The surface covered by the binder ran across helices, strands and connecting loops of an HTH hxlR-type domain-containing protein from Sphingomonas. The binder was a 126-residue nanobody (VHH) with three binding loops, CDR1 to CDR3, and residues were numbered sequentially along each chain rather than by an antibody scheme. Every structure and binding outcome described here was computed, not measured.

Target sequence: MTISDDCAVTREDPLEKIEGRWTLQILLRLNAGEHRFSDLRSAIPRVSANILTDRLRTLERAGLVERRHLPPPHASHIYMLADLAAGLKPALDALSRWCAETRKAPLPARSTG

Starting nanobody: QVQLVESGGGLVQAGGSLRLSCAVSGRTSSVYLVGWFRQAPGKEREFVAGIGVLSGRTYVADSAKGRFTISRDNAKNSVYLQMDSLKPEDTALYYCAALGPGRYYNYDSEEYYAYWGQGTQVTVSS

In silico complex, binder last:
Amino acid sequence: MTISDDCAVTREDPLEKIEGRWTLQILLRLNAGEHRFSDLRSAIPRVSANILTDRLRTLERAGLVERRHLPPPHASHIYMLADLAAGLKPALDALSRWCAETRKAPLPARSTG
Amino acid sequence: QVQLVESGGGLVQAGGSLRLSCAVSGRTSSVYLVGWFRQAPGKEREFVAGIGVLSGRTYVADSAKGRFTISRDNAKNSVYLQMDSLKPEDTALYYCAALGPGRYYNYDSEEYYAYWGQGTQVTVSS
Repeated sequence: MTISDDCAVTREDPLEKIEGRWTLQILLRLNAGEHRFSDLRSAIPRVSANILTDRLRTLERAGLVERRHLPPPHASHIYMLADLAAGLKPALDALSRWCAETRKAPLPARSTG
Repeated sequence: QVQLVESGGGLVQAGGSLRLSCAVSGRTSSVYLVGWFRQAPGKEREFVAGIGVLSGRTYVADSAKGRFTISRDNAKNSVYLQMDSLKPEDTALYYCAALGPGRYYNYDSEEYYAYWGQGTQVTVSS
């Protein structure tokens, strides 16, 4: 009897760690480096503070995001991708390139009024 | 405006070392990361190493790991690239660049870096 090679089927789907509105945008911003909470708010203007806090905590618990305390004078938290998220970098890079290309694409011709 | 000035390039024998410097001036409060890129003749410019302005976390390309070390001196607003065990394939024009605010970016793509120095030549002879 050949053993089924289904060891990749775990109790938890890794994609569930990156689900949720705004999660991809957060990961894409952190893919470039450290951000303060206010930097993330500015970069994702439609996210509410409560939702951003919840997403960051979820990503932190999933081991994808690291929070670090800065000493004075800034005395604030910064966020960055954790080492466990290194495997996501090729995918985040591809999404970043797609977003950049989409932003540069000519807009559809507007009807003249 | 952010200005970056590289120095420390030159000619060195294979196996030797060089230390590149990048002096950063102007409105540095908008800079999140300082990176080094290099371009050999006829090749695309590629990321070498970068350092986070606030955390000091470093990022090093696979081709440079174990040989190149990036560091910073915030008092001098300077970033350094220590290059050890140099090889002829490290011959290139080395650029310092600063990653500023943007909506979608990553640290190793040149298109997201808003400010660039003029470059400093590194030539490694066998």

Each mutant was built on, and compared with, the best design to that point, called the working design. Initially this was the starting nanobody, which could not be placed reliably on the target.

The first mutant changed Leu54 to Lys in CDR2 and Asp108 to Glu in CDR3. Its predicted affinity stood below that of the working design, and it was dropped. Neither sequence had a dependable binding mode, so contacts could not explain the difference.

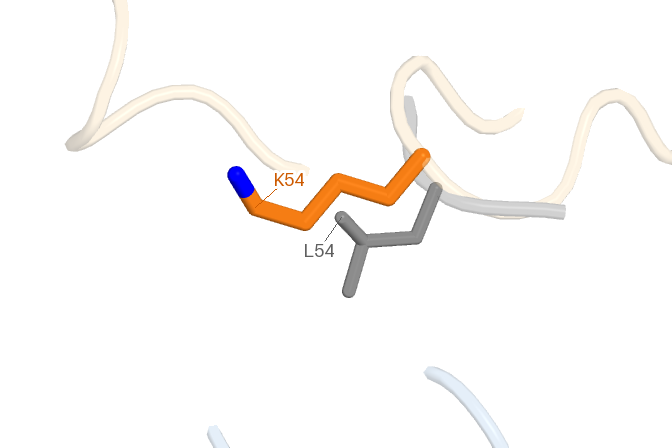
Leu54 to Lys, with the old binder laid onto the new pose and no target residue near enough to draw; close-ups show old side chains in gray, new ones in orange and target residues in blue. The close-ups each come from a single predicted structure, whose polar contacts are dashed; the text counts only contacts that most of the models share.

Changing Tyr104 to Val and Tyr107 to Ser, both in CDR3, weakened the modelled interface. The edits removed aromatic surface from the loop, but with placement still uncertain, the loss could not be traced to any contact. Neither edit was kept.

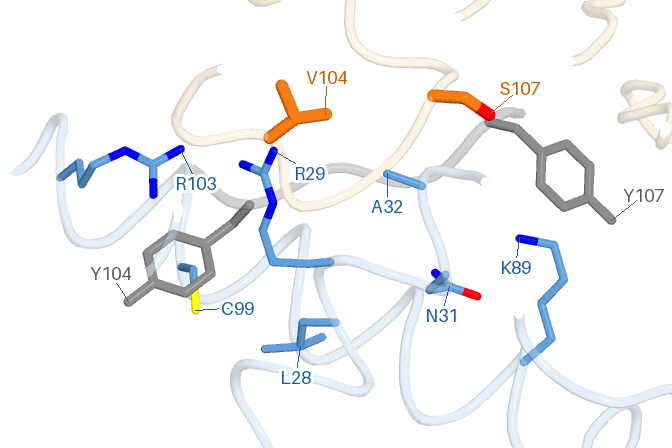
Tyr104 to Val and Tyr107 to Ser, with target Leu28, Arg29, Asn31, Ala32 and Lys89.

With Tyr32 to Asn in CDR1, the predicted hold on the target was firmer than the working design's. A credible complex emerged, in which Asn32 hydrogen-bonded to the backbone of target Glu34. The small amide probably suited this polar loop better than a bulky ring. This mutant became the working design.

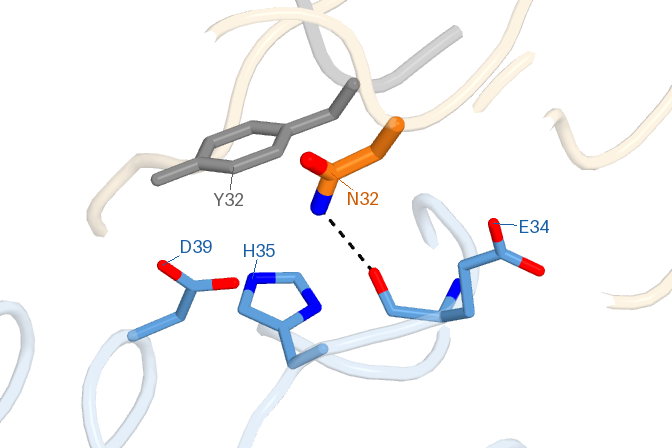
Tyr32 to Asn, with target Glu34, His35 and Asp39.

Carrying Ser55 to Asp in CDR2, with Pro101 to Val and Tyr112 to Arg in CDR3, the modelled complex appeared far less stable. Ser55 had hydrogen-bonded to target Glu34 and Arg68 and rested against Met80, Pro101 had lain against target Asp39, and Tyr112 had only grazed the target. The mutant could not be placed reliably and was discarded. An aspartate beside Glu34 may have been repelled, although no edit was isolated.

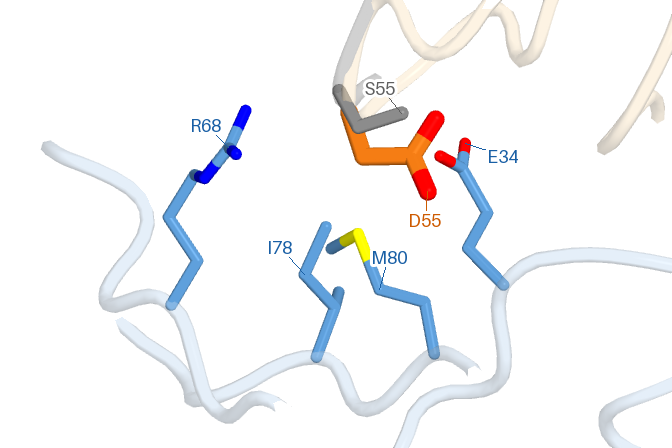
Ser55 to Asp, laid onto the earlier design's pose, with target Glu34, Arg68, Ile78 and Met80.

After Asn106 to Ile in CDR3, predicted affinity fell below that of the working design. Asn106 had sat against target Asp93, whereas the isoleucine mutant had no well-defined position. The loop as it then stood may have been unable to seat a branched, nonpolar side chain there. The edit was set aside.

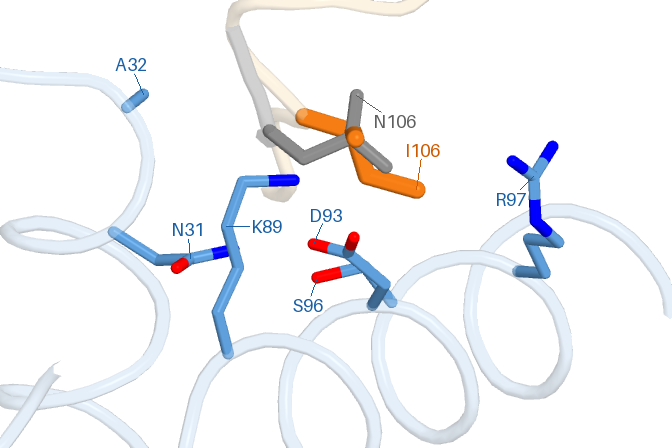
Asn106 to Ile, with target Asn31, Ala32, Lys89, Asp93, Ser96 and Arg97.

The model indicated that Arg57 to Leu in CDR2 greatly weakened the interface. Arg57 had formed a salt bridge with target Glu66, leaned on Met80 and hydrogen-bonded to the backbone of Leu81. Leucine could supply neither charge nor a side-chain hydrogen bond, which plausibly explained why the binding mode became uncertain. Arg57 was retained.

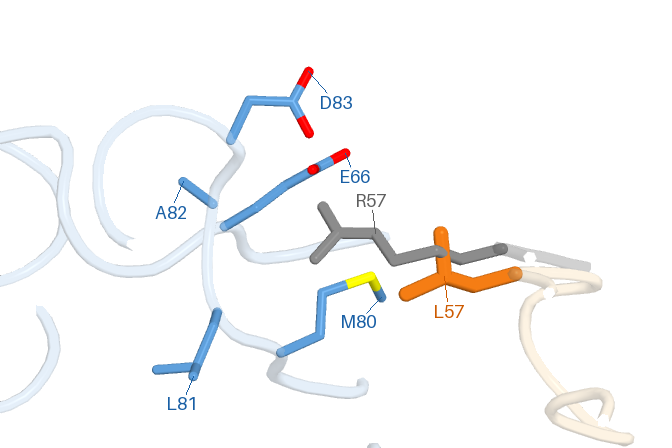
Arg57 to Leu, with target Glu66, Met80, Leu81, Ala82 and Asp83.

The next mutant combined Gly52 to His in CDR2 with Gly102 to Trp and Asn106 to Tyr in CDR3. Its computed hold was much looser, and it was rejected. Gly52 had skimmed target Glu34, the Gly102 backbone had bonded to target Arg29, and Asn106 had met Asp93. No trustworthy placement remained. Rings in place of small residues may have crowded the interface, but their separate effects were unknown.

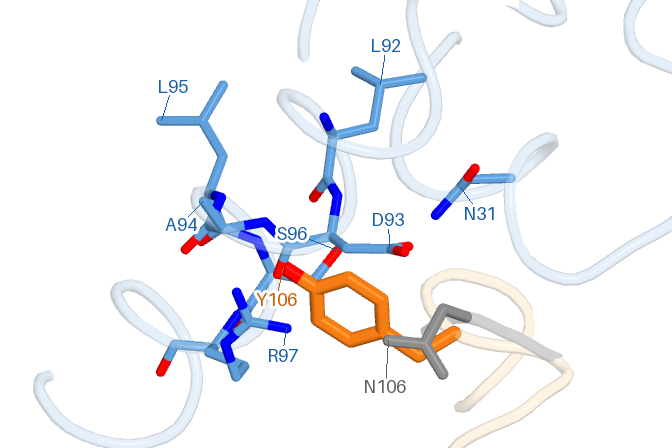
Asn106 to Tyr, laid onto the earlier design's pose, with target Asn31, Leu92, Asp93, Ser96 and Arg97.

With Gly102 to Ser, Arg103 to Glu and Glu111 to Ala, all in CDR3, the predicted complex appeared less stable. Ser102 preserved the backbone bond to target Arg29, and position 111 had no persistent contact before or after. Binder Arg103 had pressed against the target's own Arg103; the glutamate removed that like-charge pairing but only brushed target Arg29 and Arg103. Binder Tyr105 gained a hydrogen bond to target Arg103, while binder Leu99 left target Ala32. Lost packing may have outweighed the electrostatic relief. The edits were not adopted.

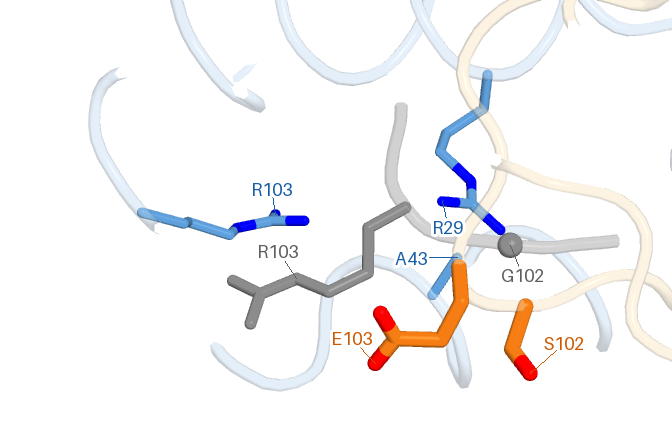
Arg103 to Glu and Gly102 to Ser, with target Arg29, Ala43 and Arg103.

Following Tyr105 to Pro and Asn106 to Ile in CDR3, predicted affinity stood far above that of the working design. Pro105 kept the tyrosine's packing against target Ala32 but gave up its backbone bonds to Asn31 and Ser96. Ile106 reached beyond Asp93 to Ser96 and Arg97, and binder Tyr104 gained packing against target Gln25 and a backbone bond to Ser96. The Asn32 bond to target Glu34, the Pro101 contact with target Asp39 and the close approach of the two Arg103 residues disappeared.

Because Ile106 alone had been unfavorable, the gain required the proline, which perhaps shaped the loop so that its neighbors fitted the target helices. Proline was not tested alone. Both edits entered the working design.

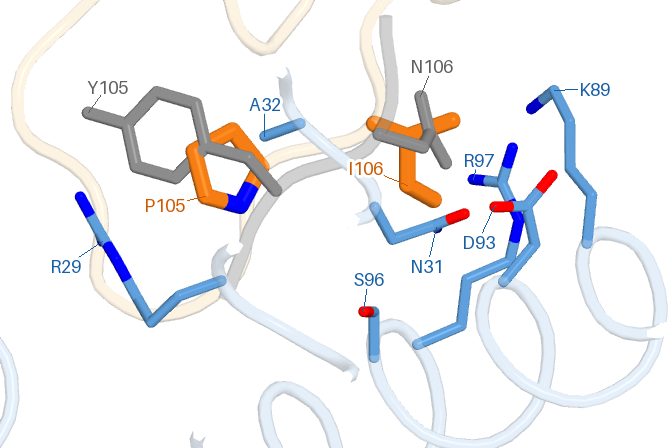
Tyr105 to Pro and Asn106 to Ile, with target Asn31, Ala32, Asp93, Ser96 and Arg97.

Together, Arg103 to Gly, Tyr107 to Arg and Asp108 to Glu in CDR3 strengthened the modelled interface. Gly103 maintained the backbone bond to target Arg29, which needed no side chain. Tyr107 had rested on target Lys89; Arg107 instead bonded to the backbone of target Asn31, though its charge lay near Lys89. Glu108, like the aspartate, formed a salt bridge with Lys89 while close to acidic Asp93.

Elsewhere, binder Asn32 bonded to target Asp39 and again to the Glu34 backbone, while binder Arg57 lost a salt bridge with Asp83 and approached Arg68. The added hydrogen bonds may have driven the gain, but no single edit could be credited. All three were carried forward.

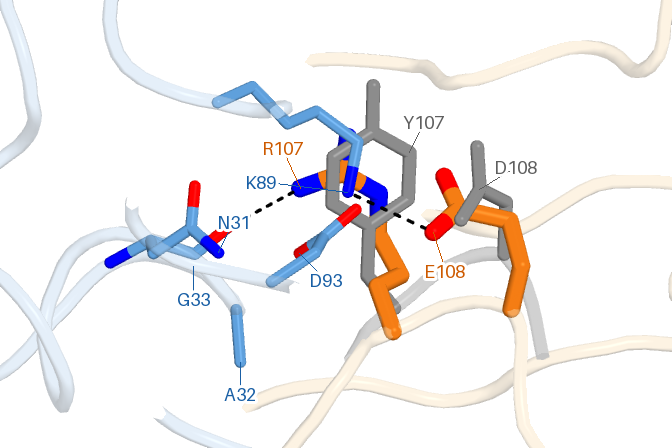
Tyr107 to Arg and Asp108 to Glu, with target Asn31, Ala32, Gly33, Lys89 and Asp93.

Judged against the working design, the Gly52 to Tyr mutant in CDR2 had a looser predicted hold. Where glycine had hardly met target Glu34, tyrosine lay against Gly33 and Glu34 and bonded to the Ala32 backbone. However, binder Val53 and Leu54 lost their backbone bonds to Glu34, and Asn32 lost its bond to target Asp39. The ring probably wedged the loops apart, costing more than it added. Gly52 stayed.

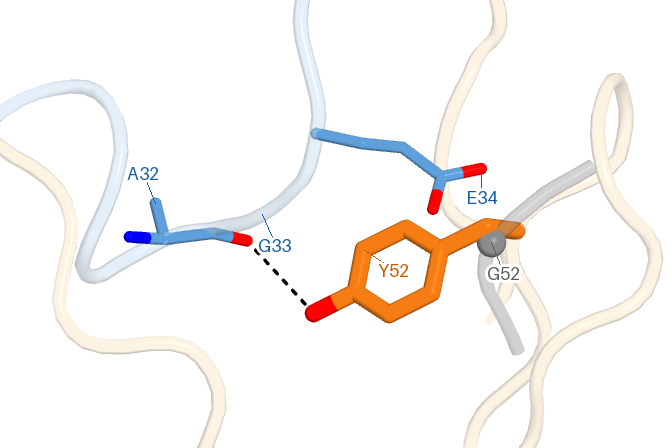
Gly52 to Tyr, with target Ala32, Gly33 and Glu34.

Carrying Asn32 to Glu in CDR1, the computed complex appeared less stable. The asparagine's bonds to target Glu34 and Asp39 gave way to a negative charge beside Asp39. Binder Arg57 recovered its salt bridge with Asp83, but this apparently did not offset exchanging a hydrogen-bond donor for a repelled carboxylate. Asn32 was kept.

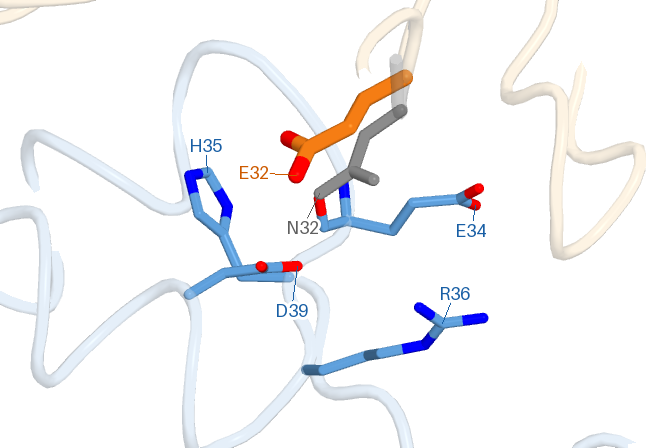
Asn32 to Glu, with target Glu34, His35, Arg36 and Asp39.

After Leu54 to Phe in CDR2 and Tyr104 to Leu in CDR3, predicted affinity lay far below that of the working design. Phe54 preserved the leucine's backbone bond to target Glu34 and its packing against Arg36, Leu70 and Ile78, and also leaned on Glu34. Tyr104 had nestled among target Gln25, Leu28, Arg29, Ser96 and Cys99, whereas Leu104 reached only Ser96 and Arg97 and lacked the backbone bond to Ser96.

Binder Pro101 and Gly103 also released target Arg29, Pro105 shifted from target Ala32 to Ser96, and Tyr112 moved onto Ala32. These changes suggested that losing the tyrosine had unseated CDR3, although that edit was not isolated. The mutant was discarded.

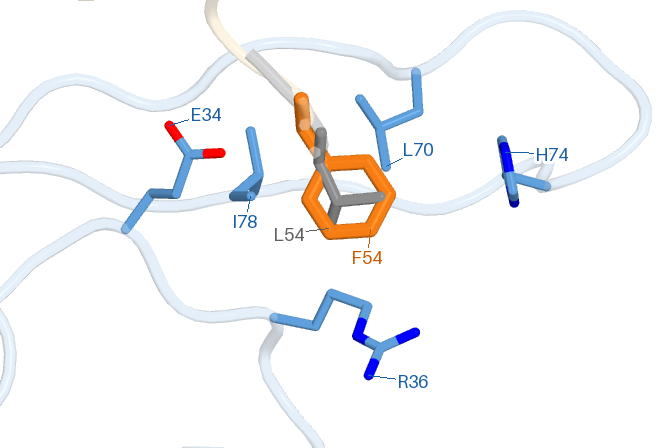
Leu54 to Phe, with target Glu34, Arg36, Leu70, His74 and Ile78.

In the model, Leu54 to Lys with Tyr59 to Glu, both in CDR2, sharply weakened the interface. Leu54 had occupied the patch formed by target Arg36, Leu70 and Ile78, while Tyr59 had only brushed Gly33. The mutant had no reliable orientation and was dropped. Lysine seemed poorly suited to a largely nonpolar patch bordered by arginine, but Glu59 may also have contributed.

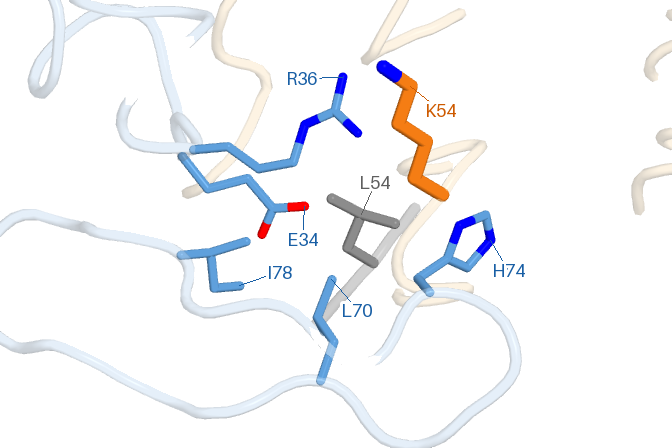
Leu54 to Lys, with target Glu34, Arg36, Leu70, His74 and Ile78.

With Arg57 to Glu in CDR2, the predicted hold was neither appreciably firmer nor looser. Arginine had paired with target Glu66 while lying near like-charged Arg68; glutamate paired with Arg68 instead and still rested on Met80. The bond to the Leu81 backbone was lost, as was the backbone bond from binder Ser55 to Arg68. Given the earlier leucine result, this site seemed to want a charged partner of either sign. The working design kept Arg57.

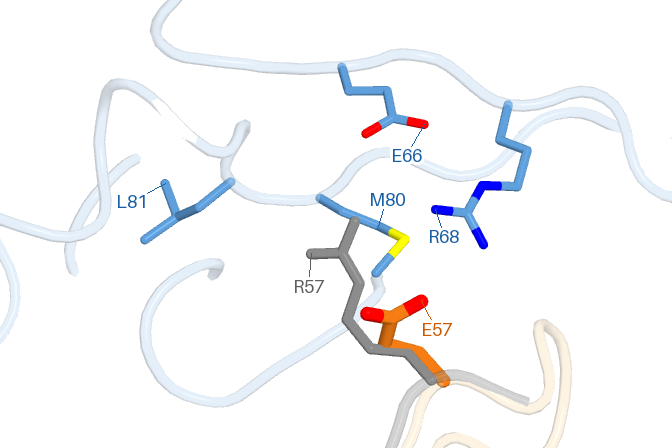
Arg57 to Glu, with target Glu66, Arg68, Met80 and Leu81.

Carrying Tyr104 to Val and Pro105 to Tyr in CDR3, the modelled complex appeared much less stable. Val104 touched only target Leu28 and Ser96, without the tyrosine's wider packing or backbone bond. Tyr105 still met target Ala32, but binder Pro101 lost its bond to Arg29. A smaller anchor, a less constrained loop or both could have been responsible. Neither edit was retained.

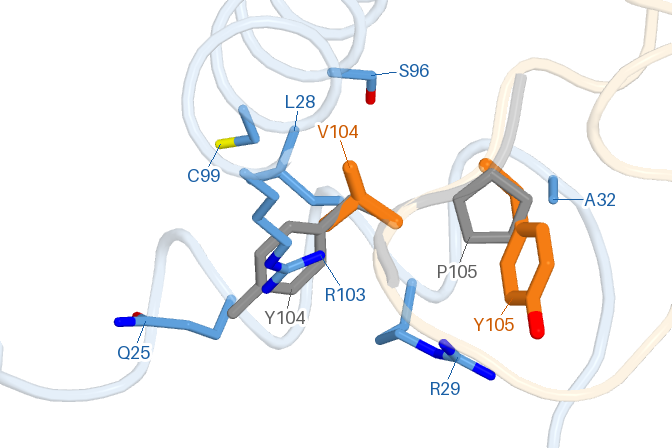
Tyr104 to Val and Pro105 to Tyr, with target Gln25, Leu28, Arg29, Ala32, Ser96 and Cys99.

After Leu54 to Ser in CDR2, with Pro101 to Gly and Tyr112 to Phe in CDR3, predicted affinity stood far below that of the working design. Leu54 had covered target Leu70 and Ile78, Pro101 had bonded to Arg29 through its backbone, and Tyr112 had been peripheral. The mutant could not be positioned with confidence and was rejected. Reduced nonpolar surface and a more flexible CDR3 were both plausible causes.

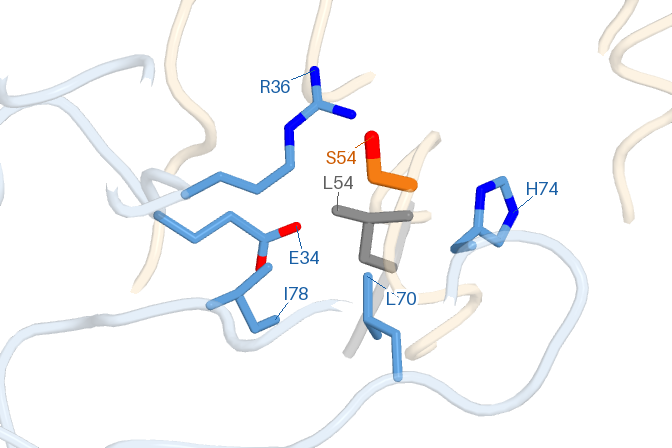
Leu54 to Ser, with target Glu34, Arg36, Leu70, His74 and Ile78.

The best design overall carried Tyr32 to Asn, Arg103 to Gly, Tyr105 to Pro, Asn106 to Ile, Tyr107 to Arg and Asp108 to Glu. It was predicted to bind far better than the starting nanobody, with a confidently modelled interface.

Final nanobody: QVQLVESGGGLVQAGGSLRLSCAVSGRTSSVNLVGWFRQAPGKEREFVAGIGVLSGRTYVADSAKGRFTISRDNAKNSVYLQMDSLKPEDTALYYCAALGPGGYPIRESEEYYAYWGQGTQVTVSS

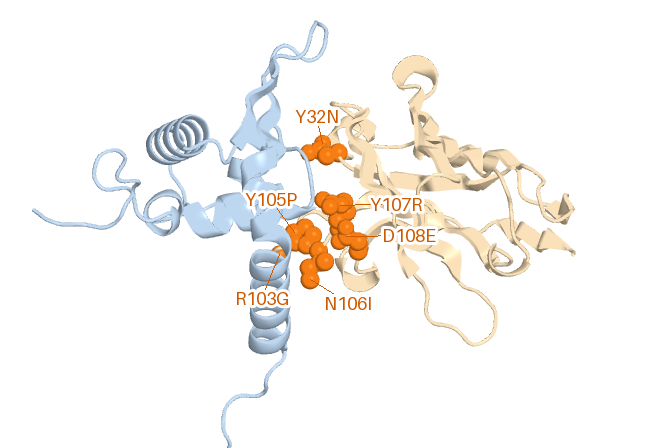
The whole final complex, with the target in pale blue, the binder in pale orange and side chains that differ from the start as orange spheres.

On the target helices, the predictions favored a large aromatic at binder position 104, followed by Pro105 and Ile106, with the backbone of residues 101 to 103 bonded to target Arg29. Arg107 and Glu108, adopted together with Gly103, supplied polar contacts to target Asn31 and Lys89. At the target's Glu34 loop, they favored a small neutral hydrogen-bond donor at binder position 32, glycine at 52 and serine at 55, letting the CDR2 backbone approach closely. Over the target strands, they favored a nonpolar residue at binder position 54 and a charged one at 57, able to pair with Glu66 or Arg68.

Single edits argued against bulk at binder position 52, an acid at 32, leucine at 57 and Ile106 without the preceding proline. Combined edits suggested, less directly, avoiding a smaller side chain at 104, a polar one at 54 and an acid at 55.